# Mutating a minibinder against an MmcQ/YjbR family protein

The target is an MmcQ/YjbR family DNA-binding protein from Actinomycetota.

Target sequence: MDDQSTSMRTVAQVGAYALTLPGGYLTYPFDSTTAAYKVAGKIFVLASDAGTTVSLKCDPYWGRTLRHEHPSITPGYHLNKQHWITVDLTLGFAAGGPSALSDDLVADLVDQSHTLVVAGLSRRARAALGARPDPGTAPHPTG

Starting binder: MLEEIKKELKEILEEIKKTGKVDKERLLSVLESEEDMYDLIKTSKNPKEIESMIEWYLEKRFGQ

Co-folded model of the target and the binder:
Amino acid sequence: MDDQSTSMRTVAQVGAYALTLPGGYLTYPFDSTTAAYKVAGKIFVLASDAGTTVSLKCDPYWGRTLRHEHPSITPGYHLNKQHWITVDLTLGFAAGGPSALSDDLVADLVDQSHTLVVAGLSRRARAALGARPDPGTAPHPTG
Amino acid sequence: MLEEIKKELKEILEEIKKTGKVDKERLLSVLESEEDMYDLIKTSKNPKEIESMIEWYLEKRFGQ
């Protein structure tokens, strides 16, 4: 992926991309610096604003393959290790040869996380998402 | 209350450290009003994984 496409080398860049996906919105549910990018109330990207890693939901089989091929991809840090991966963007883009991350790969991983989370939603939540309430989605008001 | 959730999580954490086992029903009951953490932790089965998740959550949510 090149200059006319989205750069995916920093937490901020990955977060910006996450916000372009259908129904994507940003919250800080744990503290003021832990960014949780959500769709329909469910996290699909978790990151520290000051960090170099993003954590993503991932198919367990693909996650195993990715971790085998990319030292910068590890089991989800403080997350379910079977269903989540953690991607160190600094290490991954600095890697040489076939172990290096690319903008396309990181974007694909964010896309997959979003797809997996959406697939786990109720039929009603998925239908509401298809009706396009992006970016008018408010943060969750307390009920 | 958040203070009660913090207290309960610290107790659960200490039990995991002492016994190597997790009372998952108690943990999820404690987290039922903390939907984000509930969702992240509910599919985890490994006691060390859950211990790490609780420690992270206490630090982030409560400064512990």
């Amino acid at each position: 992926m090149d200059d006319q496409s989205t750069s995916m080398r920093t937490v901020a860049q990955v977060g910006a991309y996450a916000l372009t996906l259908p129904g994507g919105y940003l919250t800080y549910p744990f503290d003021s610096t832990t960014a949780a990018y959500k769709v329909a109330g469910k996290i699909f990207v978790l990151a520290s604003d000051a960090g170099t890693t993003v954590s993503l939901k991932c198919d367990p089989y693909w996650g195993r393959t990715l971790r085998h091929e990319h030292p910068s991809i590890t089991p989800g840090y403080h997350l379910n290790k079977q269903h989540w991966i953690t991607v160190d963007l600094t290490l991954g883009f600095a890697a040489g040869g076939p172990s290096a991350l690319s903008d396309d790969l990181v974007a694909d991983l964010v896309d997959q996380s979003h797809t997996l989370v959406v697939a786990g939603l109720s039929r009603r939540a998925r239908a509401a998402l298809g009706a396009r309430p992006d970016p008018g989605t408010a943060p969750h008001p307390t009920g | 209350m958040l203070e009660e959730i913090k207290k309960e999580l610290k107790e659960i954490l200490e039990e995991i450290k002492k016994t190597g086992k997790v009372d998952k029903e108690r943990l999820l009951s404690v987290l039922e009003s903390e939907e984000d953490m509930y969702d992240l932790i509910k599919t985890s089965k490994n006691p060390k994984e859950i211990e790490s998740m609780i420690e992270w959550y206490l630090e982030k949510r409560f400064g512990q």

Every structure and binding outcome described here is computed rather than measured.

## Mutant 1

The binder receives asparagine in place of Asp36, lysine in place of Glu49, alanine in place of Ser52 and serine in place of Arg61. On the target, Asp36 pairs with Lys38, Glu49 and Ser52 hydrogen-bond to Lys81 and His78 respectively, and Arg61 touches Phe30. Is this mutant expected to keep, gain or lose binding?

Result: It is likely to lose much of its binding, and no reliable pose emerges. Lost polar contacts may contribute. The starting binder remains the parent sequence.

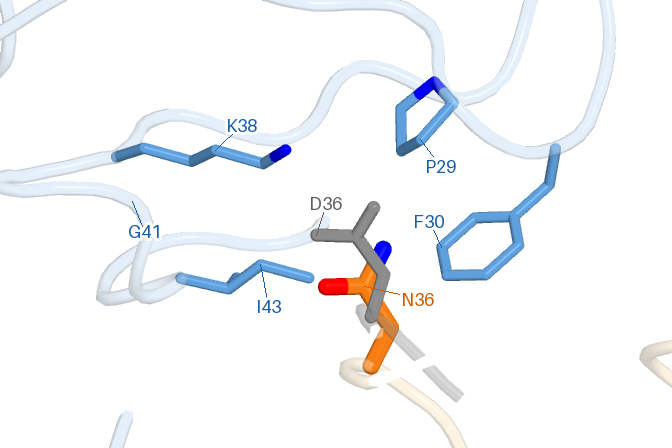
Asparagine (orange) in place of binder Asp36 (gray), overlaid on the parent pose near target Pro29, Phe30 and Lys38 (blue). In every panel, a dashed line is a polar contact in that particular model; the text goes by what most predictions agree on, which may be fewer bonds.

## Mutant 2

Binder Trp56 rests against target Phe30, Thr34 and His78. Is phenylalanine in place of Trp56 tolerated without loss of predicted affinity?

Result: No, predicted affinity falls. The smaller ring keeps Phe30 and His78 but misses Thr34, suggesting that it underfills the site. Binder Met53 also loses target His78, and binder Lys60 loses its salt bridge to target Asp31.

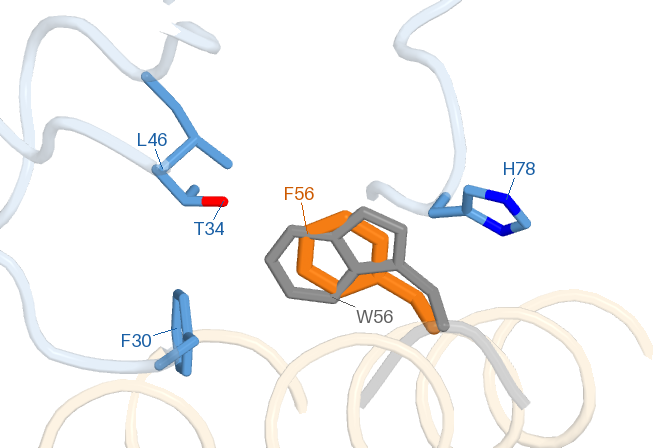
Phenylalanine in place of Trp56, with target Phe30, Thr34 and His78.

## Mutant 3

This binder has isoleucine in place of Leu40, aspartate in place of Glu49, phenylalanine in place of Tyr57 and arginine in place of Lys60. Leu40 nestles among target Phe30, Ile43, Leu79 and Trp84, Glu49 meets target Lys81, and the other two touch Phe30. What happens to binding?

Result: It likely drops sharply, with no dependable pose. These conservative mutations still alter shape, reach or hydrogen bonding, which may matter together.

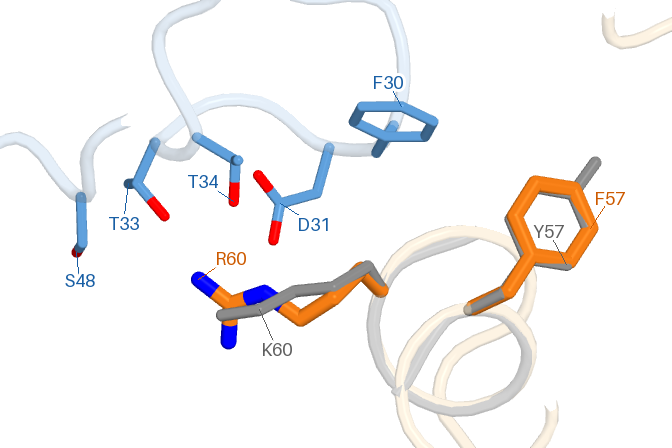
Arginine in place of Lys60 and phenylalanine in place of Tyr57, overlaid near target Phe30 and Asp31.

## Mutant 4

Does methionine in place of binder Trp56, which spans target Phe30, Thr34 and His78, affect binding?

Result: It seems to: predicted binding weakens greatly. Methionine keeps only His78, probably because a flexible chain cannot cover what a broad ring does. Binder Lys60 trades target Asp31 for Thr34, and binder Thr43 loses a hydrogen bond to target Asn80.

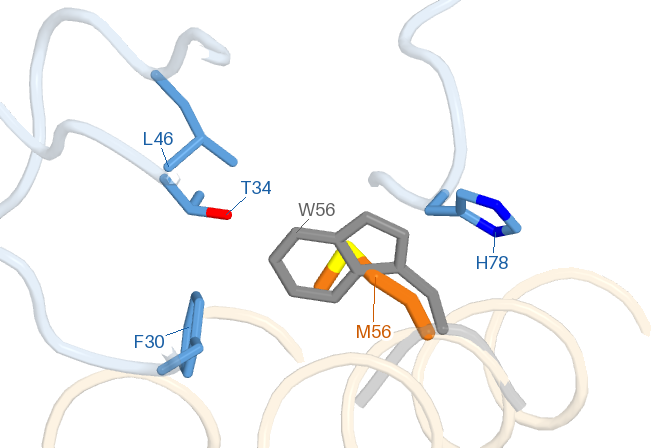
Methionine in place of Trp56, with target Phe30, Thr34 and His78.

## Mutant 5

Arg61, in the binder's fourth helix, leans on target Phe30. Is lysine in place of Arg61 a gain, a loss or a wash?

Result: A predicted gain, and this becomes the parent sequence. Lysine keeps the positive charge and the Phe30 contact while adding a hydrogen bond to the backbone of target Pro29. Its compact amine may suit that carbonyl better than arginine's broad tip does.

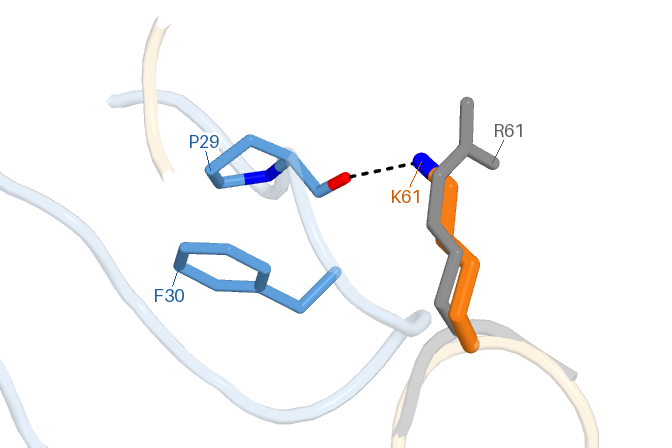
Lysine in place of Arg61, with target Pro29 and Phe30.

## Mutant 6

The binder's fourth helix takes alanine in place of Glu49, asparagine in place of Met53, serine in place of Tyr57 and arginine in place of Lys60. The first two originals line the target loop from His78 to Lys81, and the others touch target Phe30. How does binding compare with the parent sequence?

Result: It is predicted to be far worse, without a convincing pose. Shrinking three side chains plausibly strips packing from both target loops.

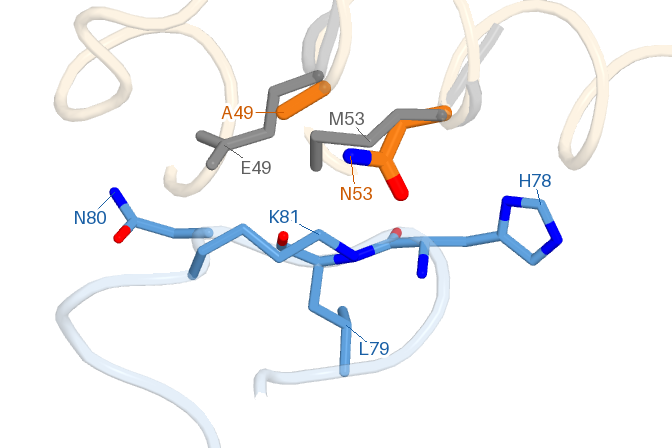
Alanine in place of Glu49 and asparagine in place of Met53, overlaid near target His78 through Lys81.

## Mutant 7

The binder carries isoleucine in place of Leu40, phenylalanine in place of both Glu49 and Met53, and proline in place of Lys60. The first three originals touch target Leu79, while Lys60 pairs with target Asp31. Should it keep, gain or lose binding?

Result: It is likely to lose heavily, and its placement is uncertain. Proline may disrupt the helix, though its effect is not isolated.

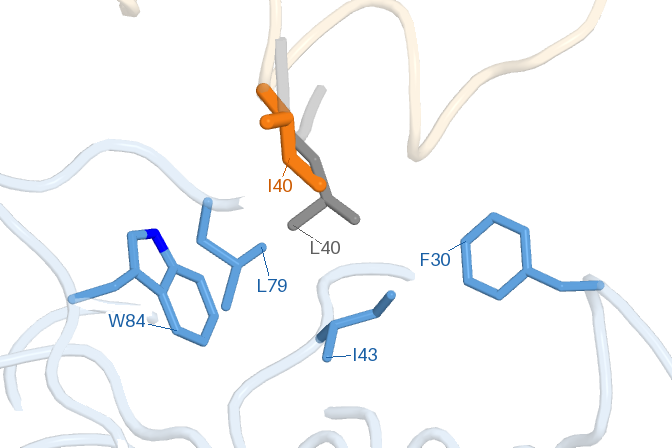
Isoleucine in place of Leu40, overlaid near target Phe30, Ile43, Leu79 and Trp84.

## Mutant 8

In the Lys61-bearing parent sequence, Trp56 touches target Phe30, Thr34, Leu46 and His78. Is methionine in place of Trp56 tolerated here?

Result: No, much predicted affinity is lost. Methionine reaches only Phe30 and His78, and binder Leu40 loses target Ile43 and Trp84. A new hydrogen bond from binder Lys60 to Thr34 apparently cannot compensate for the missing ring.

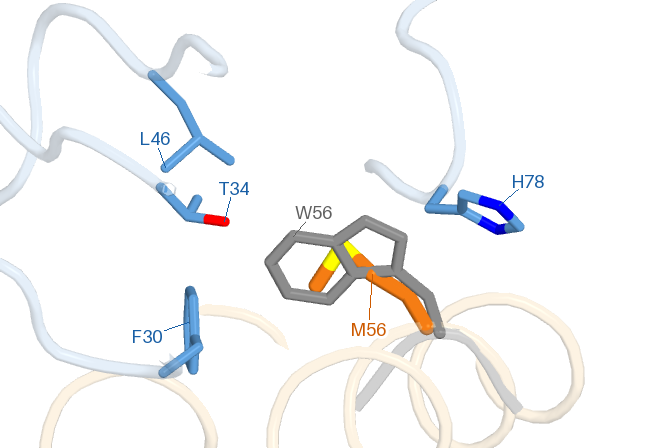
Methionine in place of Trp56, with target Phe30, Thr34, Leu46 and His78.

## Mutant 9

Four binder residues touching target Phe30 change: leucine in place of Met37, phenylalanine in place of Trp56, glutamine in place of Lys60 and arginine in place of Lys61. What happens to binding?

Result: It likely falls steeply, leaving no trustworthy pose. The mutations at 56 and 61 are each disfavored in earlier comparisons, and neutral glutamine cannot form a salt bridge, so penalties may accumulate.

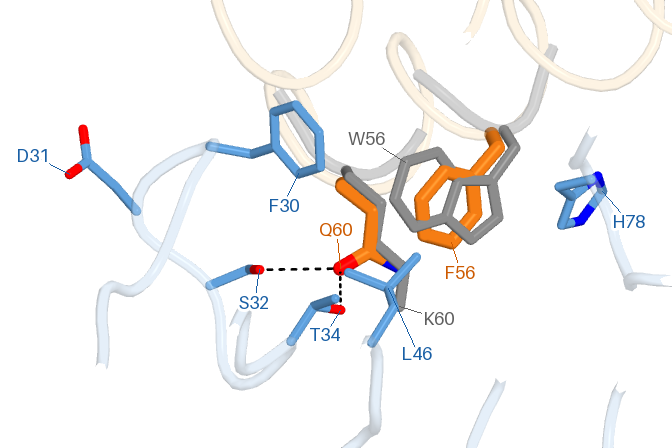
Phenylalanine in place of Trp56 and glutamine in place of Lys60, with target Phe30, Asp31 and His78.

## Mutant 10

The binder has glutamate in place of Asp39, leucine in place of Thr43, tyrosine in place of Ser44 and methionine in place of Tyr57. On the target, Asp39 pairs with Lys42, Thr43 hydrogen-bonds to Asn80, Ser44 grazes Asn80 and Tyr57 meets Phe30. Is binding affected?

Result: Apparently so: modelled binding weakens greatly, with no settled pose. Bulkier loop residues might crowd Asn80.

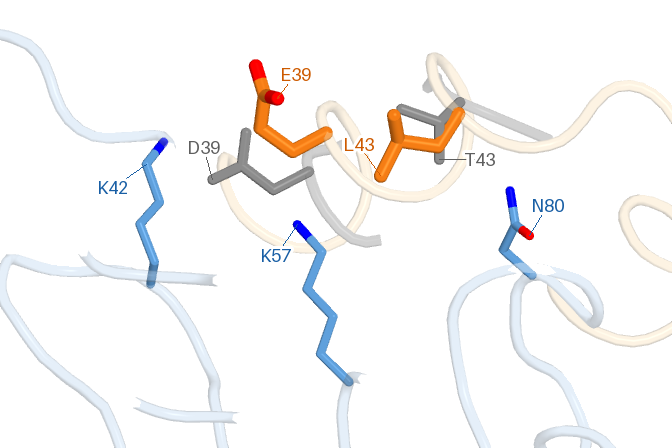
Leucine in place of Thr43 and glutamate in place of Asp39, overlaid near target Lys42 and Asn80.

## Mutant 11

The binder takes leucine in place of both Glu49 and Met53, histidine in place of Ser52 and serine in place of Lys60. Lys60 pairs with target Asp31, and the rest contact the target loop from His78 to Lys81. Gain, loss or wash?

Result: A large predicted loss, with no clear docking. Removing polar partners from both target loops is a possible cause.

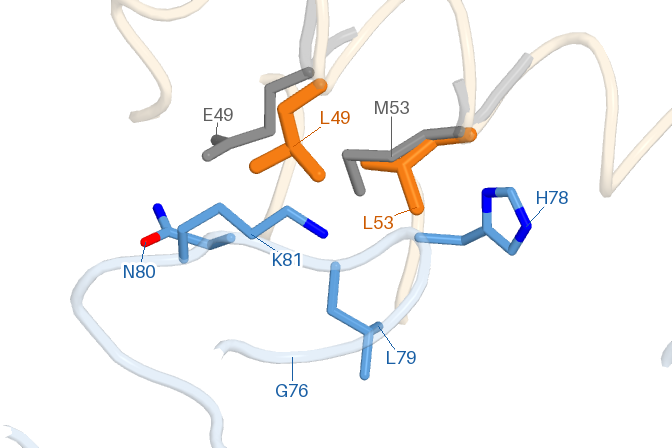
Leucine in place of Glu49 and Met53, overlaid near target His78 through Lys81.

## Mutant 12

This binder has glutamate in place of Asp39, leucine in place of Glu49 and phenylalanine in place of both Trp56 and Tyr57. The original acids meet target Lys42 and Lys81 respectively, and both rings touch target Phe30. How does it compare with the parent sequence?

Result: It is expected to bind far worse and lacks a reliable pose. Phenylalanine at 56, unfavorable alone, probably contributes.

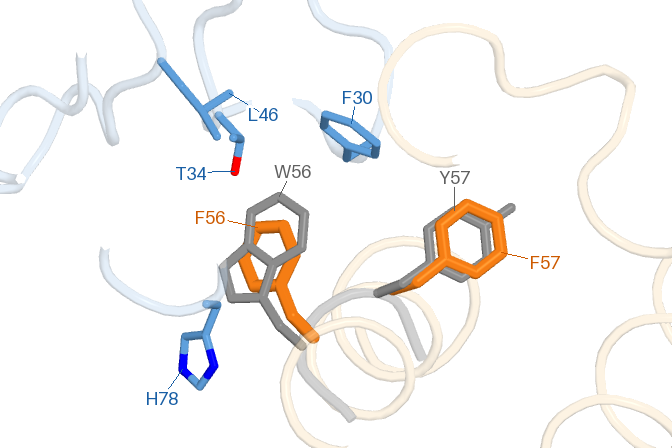
Phenylalanine in place of Trp56 and Tyr57, overlaid near target Phe30 and His78.

## Mutant 13

The binder receives serine in place of Met1, phenylalanine in place of Met37, glutamate in place of Thr43 and aspartate in place of Asn46. Met37 rests on target Phe30, Thr43 hydrogen-bonds to target Asn80, and the others make no lasting contact. Is it expected to keep, gain or lose binding?

Result: It is likely to gain, and all four mutations join the parent sequence. Binder Glu43 keeps only the backbone hydrogen bond to Asn80, while neighboring Ser44 gains a bond to it. Binder Phe37 merely brushes Phe30, and binder Lys60 stops packing against target Asp31 but retains their salt bridge. The loop may fit better, but these mixed changes do not clearly explain the gain.

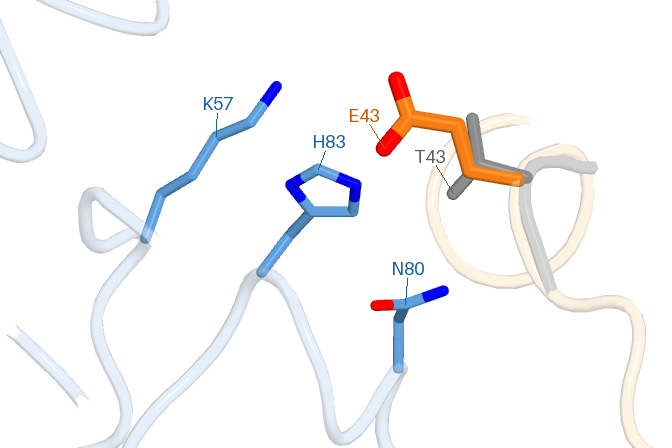
Glutamate in place of Thr43, with target Lys57, Asn80 and His83.

## Mutant 14

The binder carries methionine in place of Phe37, threonine in place of Glu49, tyrosine in place of Ser52 and phenylalanine in place of Lys61. Phe37 grazes target Phe30, and the others hydrogen-bond to target Lys81, His78 and Pro29 respectively. Is this tolerated?

Result: No, predicted affinity drops greatly, without a credible pose. Disrupting those hydrogen bonds could be responsible.

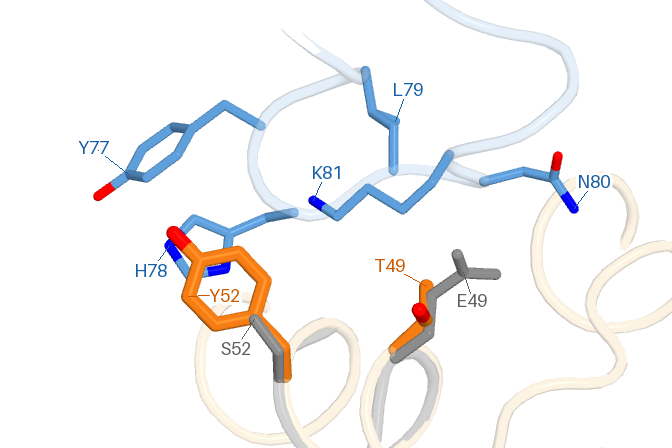
Threonine in place of Glu49 and tyrosine in place of Ser52, overlaid near target His78 and Lys81.

## Mutant 15

The binder has serine in place of Asp36, methionine in place of Glu49, arginine in place of Lys60 and isoleucine in place of Lys61. The originals make polar contacts with target Lys38, Lys81, Asp31 and Pro29 respectively. What happens to binding?

Result: It likely plunges, and no pose is dependable. Three charged groups disappear, presumably taking their interactions with them.

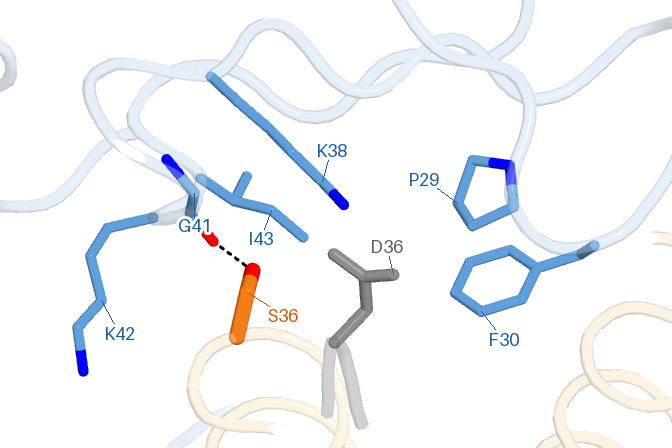
Serine in place of Asp36, with target Pro29, Phe30 and Lys38.

## Mutant 16

The binder takes tryptophan in place of Phe37, phenylalanine in place of Ser44, threonine in place of Glu49 and valine in place of Lys61. Phe37 skims target Phe30, and the others hydrogen-bond to target Asn80, Lys81 and Pro29 respectively. Does this affect binding?

Result: It seems to: computed binding weakens severely, leaving the pose unresolved. Lost hydrogen bonds and added bulk may both contribute.

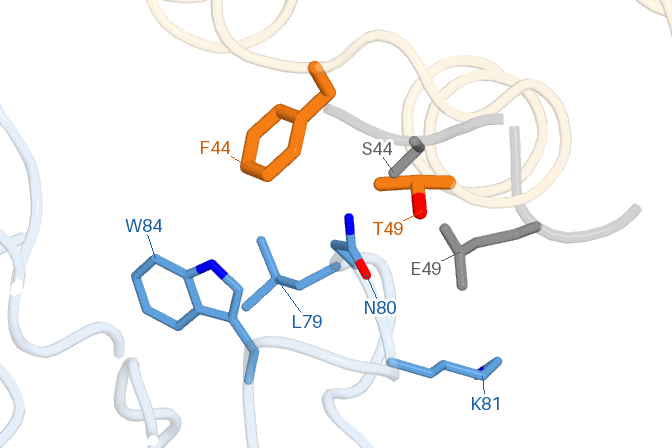
Threonine in place of Glu49 and phenylalanine in place of Ser44, with target Asn80 and Lys81.

## What this target wants

Mutant 13, which inherits Lys61 from mutant 5, is the best design and is predicted to bind far better than the start.

Final binder: SLEEIKKELKEILEEIKKTGKVDKERLLSVLESEEDFYDLIKESKDPKEIESMIEWYLEKKFGQ

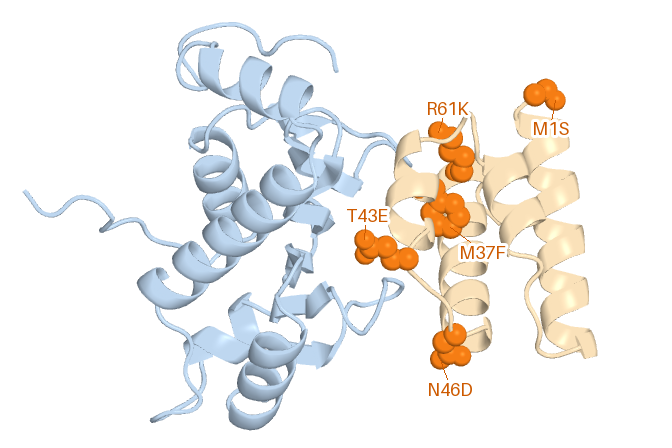
The final complex, with the target pale blue, the binder pale orange and side chains that differ from the start as orange spheres.

The predictions favor hydrophobic cover for target Phe30, His78 and Leu79, supplied by binder Leu40, Met53, Trp56 and Tyr57. Single mutations support tryptophan over phenylalanine and especially methionine at 56, and lysine over arginine at 61.

Around this patch, the favored binder pairs acidic Asp36 and Asp39 with target Lys38 and Lys42, and basic Lys60 with target Asp31. Binder Glu43, Ser44, Glu49 and Ser52 hydrogen-bond to the target loop from His78 to Lys81.

The predictions disfavor replacing several of these contact residues at once, even conservatively. Every mutant altering binder Glu49 or Lys60 fares far worse, but neither is changed alone, so their individual importance remains an inference.